Biochemist: The target is an anti-sigma factor antagonist from Bacteroidota. Its largely helical site mixes greasy leucines and isoleucines with serines, asparagines and lysines. How does a binder cover the hydrocarbon without stranding polar groups?

The target sequence is MEFSYQMEVKDNIIIVSLQGELIEKFQAQALLEELEIRLQESNRIILTLQDLKYLNSSGLNVLINILTRFRTAGGEAVVCCLSKKVNELFLITKLNSVFTVLKDLDESDAYFKSTKEKPTNN

The starting design, a 68-residue minibinder, is ESPRERRERLRRRMRERFGEKMARLFDGVFAALARMEDDDDDDDSDDRLEQALDFLEDLIDELEEDFR

In silico complex, binder last:
Amino acid sequence: MEFSYQMEVKDNIIIVSLQGELIEKFQAQALLEELEIRLQESNRIILTLQDLKYLNSSGLNVLINILTRFRTAGGEAVVCCLSKKVNELFLITKLNSVFTVLKDLDESDAYFKSTKEKPTNN
Amino acid sequence: ESPRERRERLRRRMRERFGEKMARLFDGVFAALARMEDDDDDDDSDDRLEQALDFLEDLIDELEEDFR
Repeated sequence: MEFSYQMEVKDNIIIVSLQGELIEKFQAQALLEELEIRLQESNRIILTLQDLKYLNSSGLNVLINILTRFRTAGGEAVVCCLSKKVNELFLITKLNSVFTVLKDLDESDAYFKSTKEKPTNN
Repeated sequence: ESPRERRERLRRRMRERFGEKMARLFDGVFAALARMEDDDDDDDSDDRLEQALDFLEDLIDELEEDFR
């Protein structure tokens, strides 16, 4: 099963695009190692899932790991651009209460900009 | 085992194995599942609740393998 990612930092926000199928934890080892480095520079991350075709419990465990790392660092993680299948998984499992799920990158960027007006010492 | 008993067992398992901080991350999940239990007169609601509990248990199994 093929899995890939791209990562960039823009306006002090880490943007990660995921592709393929995330079904085994070893697939994300490089991603998690790179995020540990970037976390020292930014504690805000957007995970865009538009090209992520499939995600199982192992893949969700990876996403939860990322969320907890960023929150422990005082930041936040959001997910966006969920495919229909992945969105149904989030709704059925109620994981939309764990993750901030947004429509796209524009909404995700606006989310981080708007949190400056709320108490955001997170 | 009823869905209520299963949900309570899974929540207890999460707290005992991963601590209170991790368990609180899932508070919304457990609250939403509890609301689904109130609708279990509906067959579609029962199927969705079972799917959610199955997936949650798989996820907890995955988390446990990482912590041990």

Structural biologist: Every structure and binding verdict here comes from computation, not experiment. The binder uses its second helix, including Leu25, Phe26 and Val29, and its third, including Phe55, Leu59, Glu62 and Asp66.

Biochemist: All edits are to the binder, and the running best begins as the starting design. Claim: glutamate in place of Ala32, with glutamine in place of Glu62, binds better. Agree or disagree?

Structural biologist: Disagree; it is predicted to bind worse. Position 32, in the second helix, still touches target Lys94. Gln62 keeps the hydrogen bond to target Ser58 but loses target Lys25 and Asn61. Removing a negative charge near that lysine may contribute.

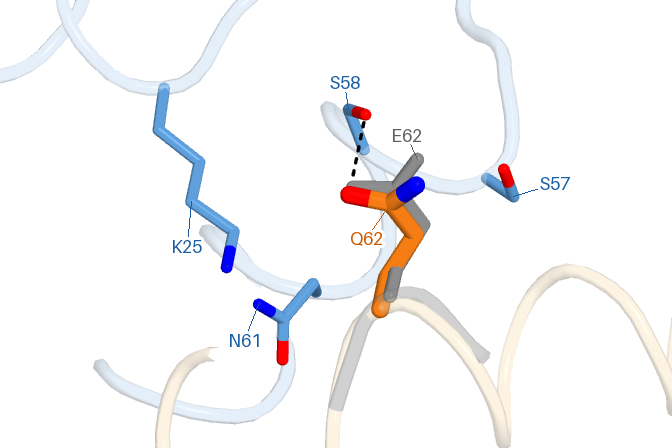
Glutamine in place of Glu62, with the old side chain gray, the new one orange, and target Lys25, Ser57, Ser58 and Asn61 blue. Dashes in these pictures mark polar contacts in a single prediction; the text counts only contacts that most of the models share.

Biochemist: How would aspartate in place of both Leu25 and Glu62 change the interaction?

Structural biologist: It would weaken it greatly in the prediction, leaving no reliable bound arrangement. Leu25 ordinarily rests against target Leu67 and Val98, poor company for a carboxylate. The shorter Asp62 might also fall short of target Ser58.

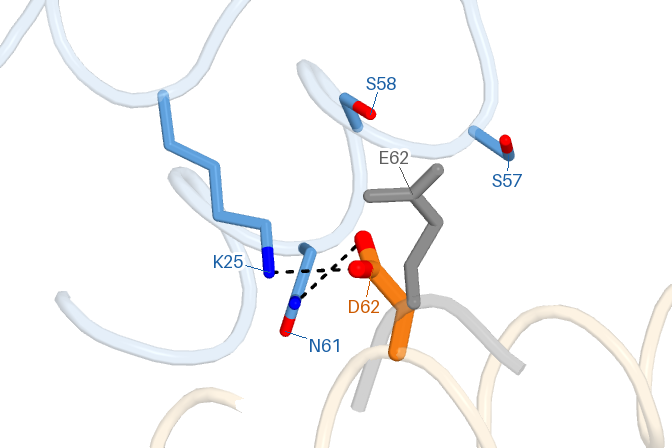
Aspartate in place of Glu62, with target Lys25, Ser57, Ser58 and Asn61.

Biochemist: Up, down or flat: glutamine in place of Val29 and tryptophan in place of Asp66?

Structural biologist: Far down, by prediction, with no trustworthy complex. Val29 normally lies against target Lys94, its backbone bonded to target Ser97. Tryptophan cannot reproduce Asp66's salt bridge to target Lys25, though either edit could be responsible.

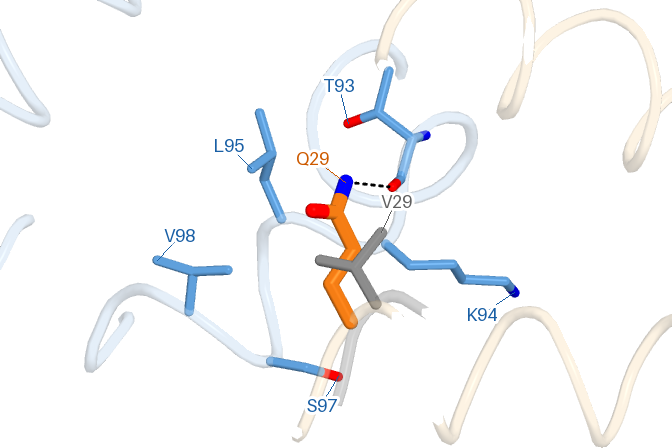
Glutamine in place of Val29, with target Lys94, Leu95 and Ser97.

Biochemist: Does proline in place of Ala32, with lysine in place of Arg48, strengthen binding?

Structural biologist: No, predicted binding gets weaker. Position 48, in the third helix, still grazes target Ile92. Pro32 meets target Lys94, but Met36 loses that lysine and Val29 loses its bond to target Ser97. Proline, lacking a backbone amide hydrogen, may distort the helix here.

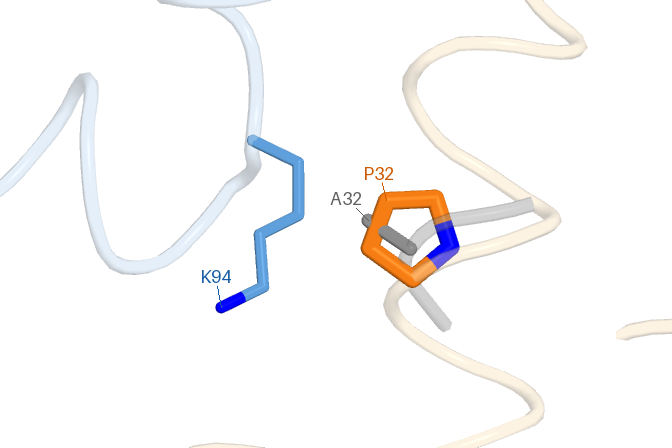
Proline in place of Ala32, with target Lys94.

Biochemist: Claim: phenylalanine in place of Ala52, with isoleucine in place of Phe55, beats the running best.

Structural biologist: Disagree; it is predicted to be much worse and finds no convincing placement. Phe55's ring spans target Asn56, Ser57, Leu60, Leu89 and Thr93, which isoleucine may cover poorly. Nearby Ala52 only brushes target Ile92 and Thr93, and a ring there might not fit.

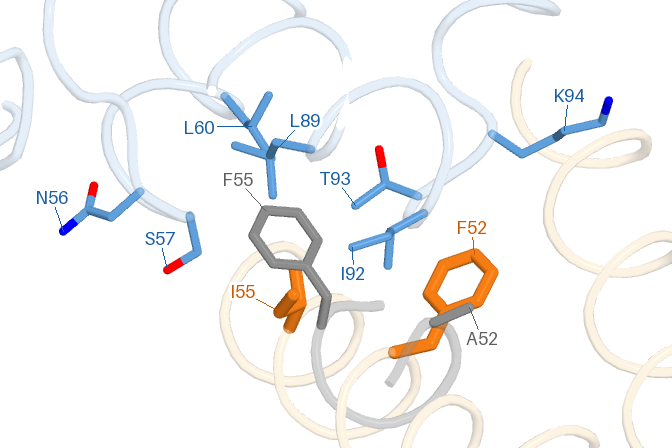
Phenylalanine in place of Ala52 and isoleucine in place of Phe55, with target Leu60, Leu89, Ile92 and Thr93.

Biochemist: What would valine in place of Leu25 and aspartate in place of Gln51 do?

Structural biologist: They would weaken predicted binding. Valine only skims target Leu67, Arg71 and Val98, suggesting it is too short. Position 51, in the third helix, loses its faint contact with target Ile92. A new backbone bond from Gly28 to target Ser97 does not make up for it.

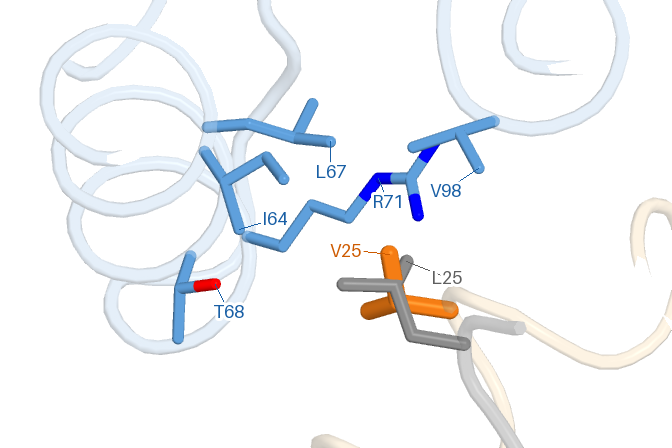
Valine in place of Leu25, with target Leu67, Arg71 and Val98.

Biochemist: Up, down or flat: leucine in place of Gln51 and lysine in place of Phe55?

Structural biologist: Flat, as modelled. Lys55 retains only target Thr93, while Leu51 settles against target Ile92. That greasy contact may offset losing the ring, but the contacts do not fully explain such tolerance.

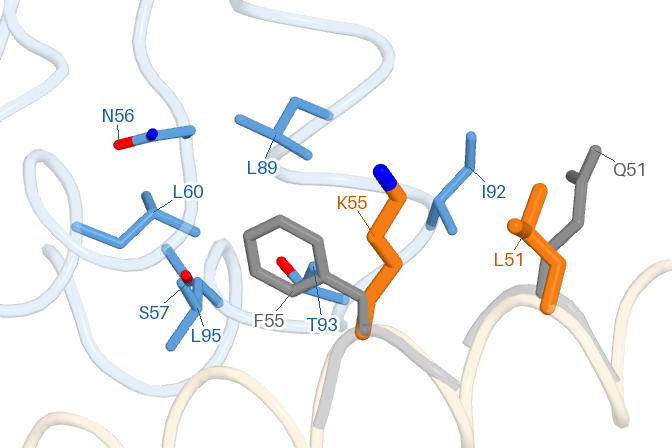
Leucine in place of Gln51 and lysine in place of Phe55, with target Leu60, Leu89, Ile92 and Thr93.

Biochemist: Does isoleucine in place of Val29, with tryptophan in place of Phe55, strengthen binding?

Structural biologist: No, predicted binding is far weaker, with no dependable complex. Both edits add bulk where the binder already meets the target. Tryptophan might crowd target Leu60 and Leu89 in a way flexible lysine can avoid, but isoleucine is not cleared.

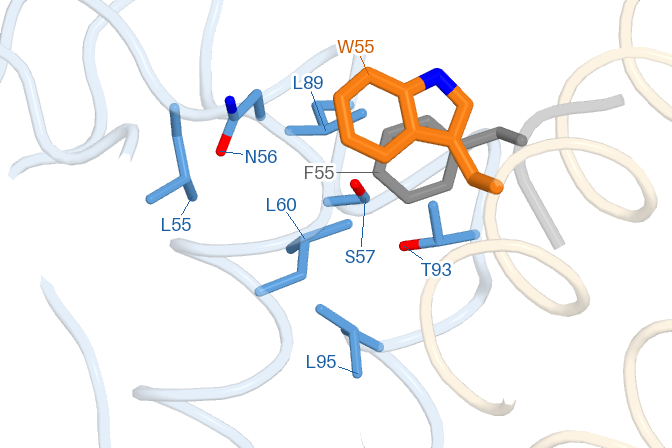
Tryptophan in place of Phe55, with target Asn56, Leu60, Leu89 and Thr93.

Biochemist: Claim: glutamate in place of Val29, with phenylalanine in place of Gln51, is a better binder.

Structural biologist: Disagree; it is predicted to be about equal. Glu29 keeps target Lys94 and Ser97 and adds Leu95, so position 29 can accept a longer side chain. Phe51 reaches target Leu89, Ile92 and Thr93. Why these additions bring no gain is unclear.

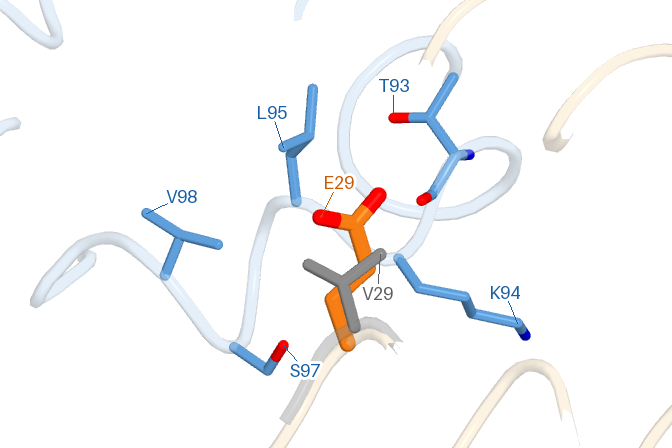
Glutamate in place of Val29, with target Lys94, Leu95 and Ser97.

Biochemist: How would alanine in place of Val29 and tyrosine in place of Leu56 change things?

Structural biologist: They would strengthen predicted binding, and this variant becomes the running best. Ala29 preserves the contacts with target Lys94 and Ser97. Leu56, in the third helix, has no consistent partner, whereas tyrosine lies against target Thr93 and hydrogen-bonds to its backbone. Leu33 also reaches target Lys94, though Leu59 leaves target Ile64. Tyrosine's ring and hydroxyl plausibly help, but the edits share the credit.

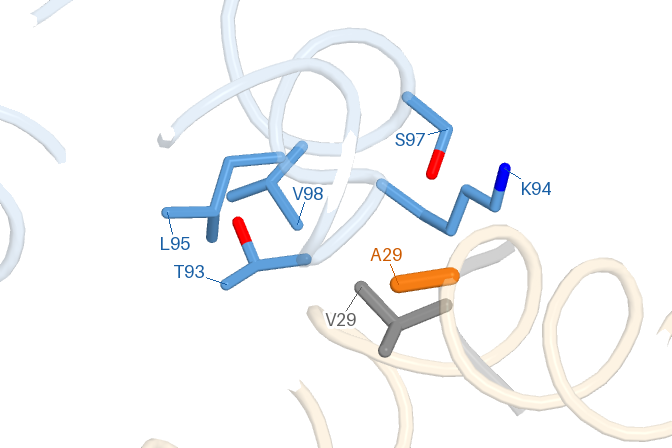
Alanine in place of Val29, with target Lys94, Leu95 and Ser97.

Biochemist: Up, down or flat: leucine in place of Phe26 and valine in place of Leu63?

Structural biologist: Down, in the prediction. Leu26 still meets target Ile64 and Val98, but position 63, in the third helix, loosens its contact with target Asn61. Leu59 also loses target Ser57 and Leu60, so the smaller side chains may reseat the helices.

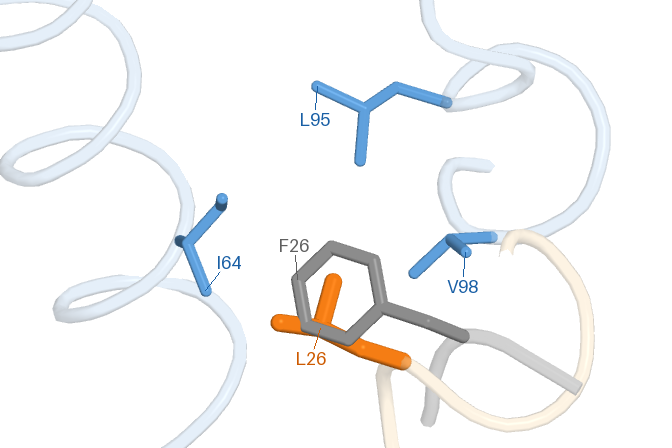
Leucine in place of Phe26, with target Ile64, Leu95 and Val98.

Biochemist: Does glutamine in place of Met36, with methionine in place of Leu63, strengthen binding?

Structural biologist: Yes, predicted binding improves, and both edits join the running best. In the second helix, Met36 simply leans on target Lys94, while glutamine's amide hydrogen-bonds to it. Met63 touches target Asn61 more lightly than leucine does. The new bond is the visible candidate, although it is not isolated.

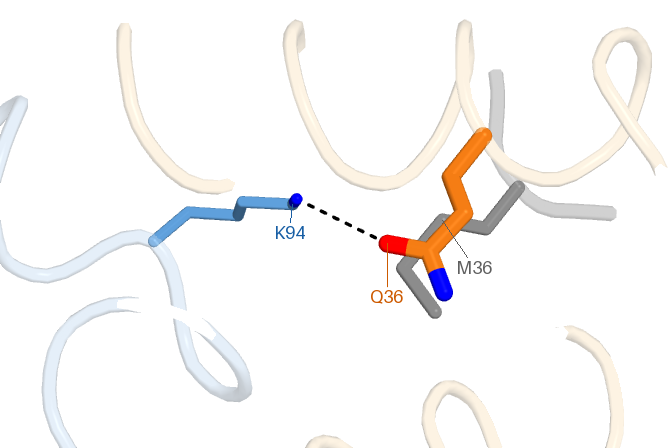
Glutamine in place of Met36, with target Lys94.

Biochemist: Claim: alanine in place of Arg48, with asparagine in place of Asp66, improves on the running best.

Structural biologist: Disagree; predicted binding is about equal. Ala48 largely withdraws from target Ile92. Asn66 gives up the salt bridge but hydrogen-bonds to target Lys25 and Asn61, suggesting that a neutral polar group can serve there.

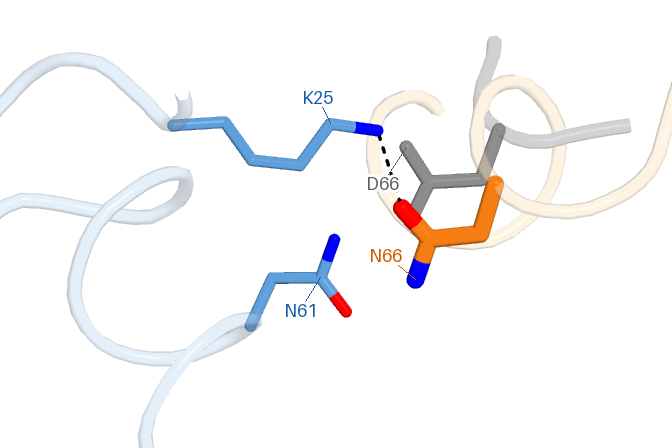
Asparagine in place of Asp66, with target Lys25 and Asn61.

Biochemist: How would glutamate in place of Lys21 and lysine in place of Arg48 alter the interaction?

Structural biologist: They likely wouldn't, according to the prediction. Position 21, in the second helix, makes no lasting target contact with either charge. Lysine's hydrocarbon stem presumably meets target Ile92 much as arginine's does. That also points toward proline as the trouble in the earlier variant with Lys48.

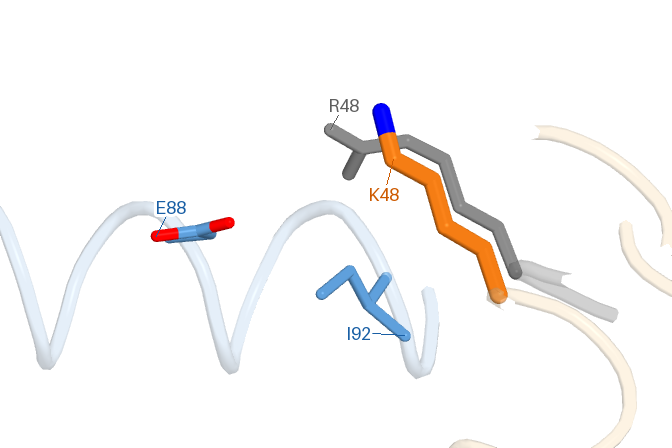
Lysine in place of Arg48, with target Glu88 and Ile92.

Biochemist: Up, down or flat: histidine in place of Ala32 and valine in place of Leu33?

Structural biologist: Sharply down, as computed. Both still touch target Lys94, but Gln36 loses its hydrogen bond to it, and Leu25 loses target Ile64. Histidine's bulk might displace the lysine, or valine, a poorer helix former, might unsettle this stretch.

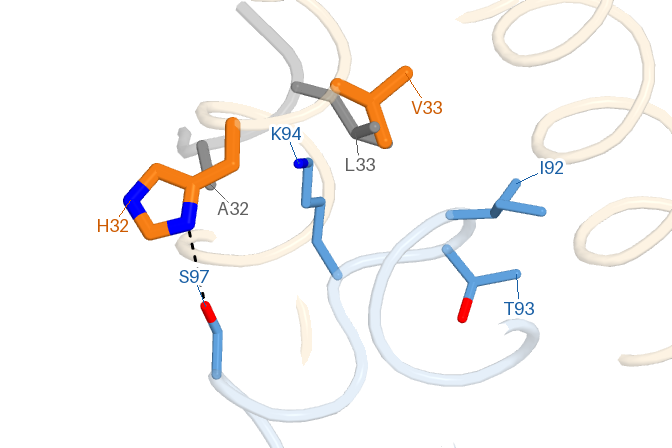
Histidine in place of Ala32 and valine in place of Leu33, with target Thr93, Lys94 and Ser97.

Biochemist: Does valine in place of Gln51, with threonine in place of Glu62, strengthen binding?

Structural biologist: No, predicted binding stays about the same. Val51 makes firmer contact with target Ile92. Thr62 touches target Ser58 and Asn61 but lacks glutamate's hydrogen bond to the serine. A gain and a loss may cancel.

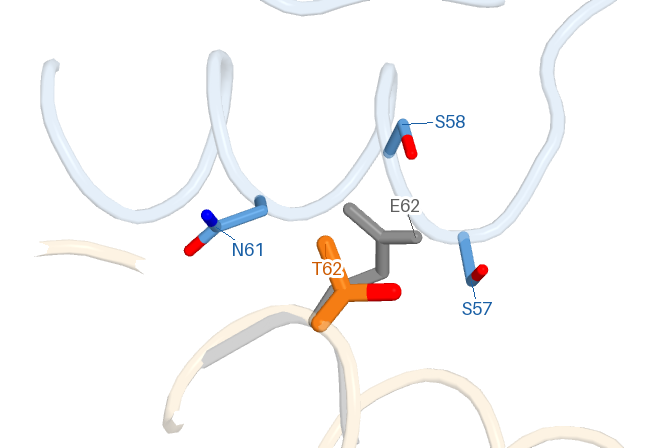
Threonine in place of Glu62, with target Ser57, Ser58 and Asn61.

Biochemist: Claim: valine in place of Tyr56, with isoleucine in place of Glu62, binds better.

Structural biologist: Disagree; it is predicted to bind worse. Val56 scarcely reaches target Thr93 and cannot bond to its backbone. Ile62 sets hydrocarbon against target Ser57, Ser58 and Asn61, with no hydrogen bond. Since the Thr62 variant gets by without that bond, I suspect the missing tyrosine or the greasy isoleucine.

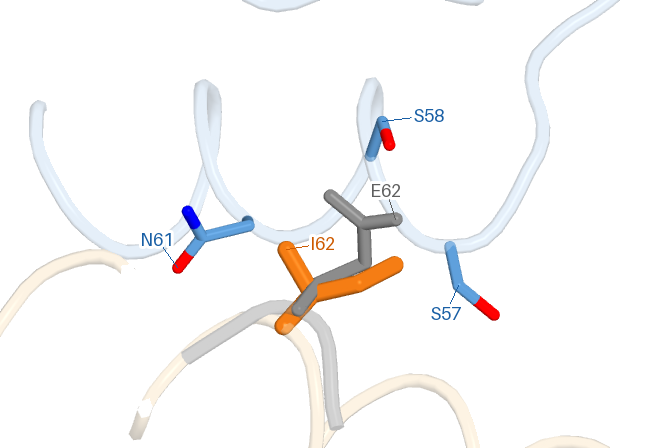
Isoleucine in place of Glu62, with target Ser57, Ser58 and Asn61.

Biochemist: What would proline in place of Gly28 and isoleucine in place of Gln51 do?

Structural biologist: They would strengthen predicted binding, giving a new running best. In the second helix, proline's ring rests against target Ser97, which glycine only brushes. Ile51 similarly firms up the contact with target Ile92, and Phe26 gains target Leu95. Snugger packing probably helps, though neither edit is tested alone.

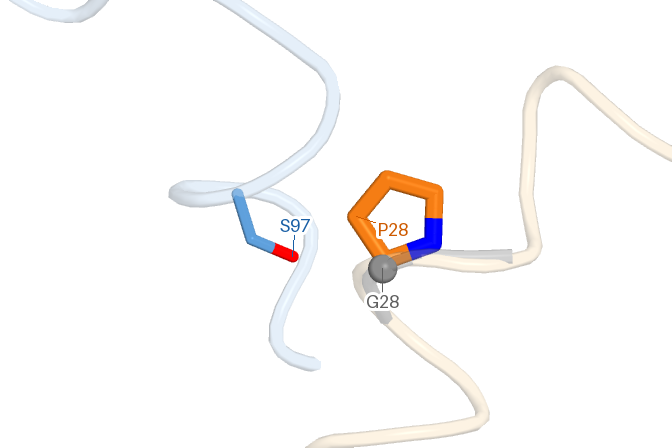
Proline in place of Gly28, with target Ser97.

Biochemist: Which design comes out best overall?

Structural biologist: That last one, carrying Pro28, Ala29, Gln36, Ile51, Tyr56 and Met63. Its interface is confidently modelled, and its predicted binding is far better than the starting design's.

Its sequence is ESPRERRERLRRRMRERFGEKMARLFDPAFAALARQEDDDDDDDSDDRLEIALDFYEDLIDEMEEDFR

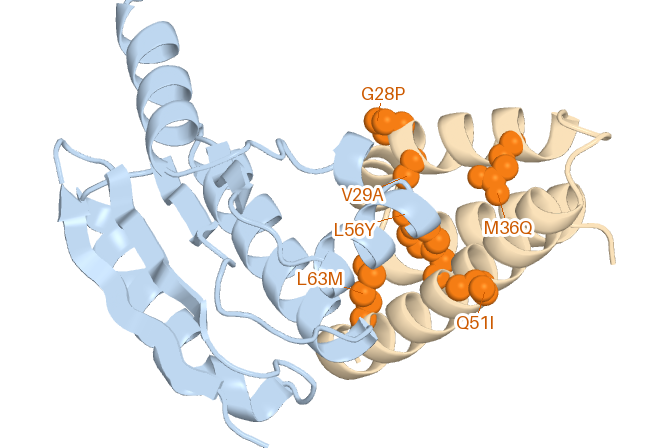
The final complex, with the target pale blue, the binder pale orange, and side chains that differ from the start as orange spheres.

Biochemist: So what does this target want from a binder?

Structural biologist: The predictions favor a greasy center, with Leu25 and Phe26 covering target Ile64, Leu67, Leu95 and Val98, Phe55 and Leu59 around target Leu60, and a hydrophobic residue at 51 against target Ile92. Around it they favor hydrogen-bonding side chains: Tyr56 for target Thr93's backbone, Gln36 for target Lys94, and Glu62 and Asp66 for target Ser58, Asn61 and Lys25, although threonine at 62 and asparagine at 66 are tolerated. Compact Pro28, Ala29 and Ala32 suit the stretch facing target Lys94 and Ser97.

Because the edits come in pairs, the warnings are inferences. The predictions discourage shortening or charging binder Leu25, replacing Ala32 with glutamate, proline or histidine, putting isoleucine or tryptophan at 55, and abandoning the polar contacts at 56 or 66.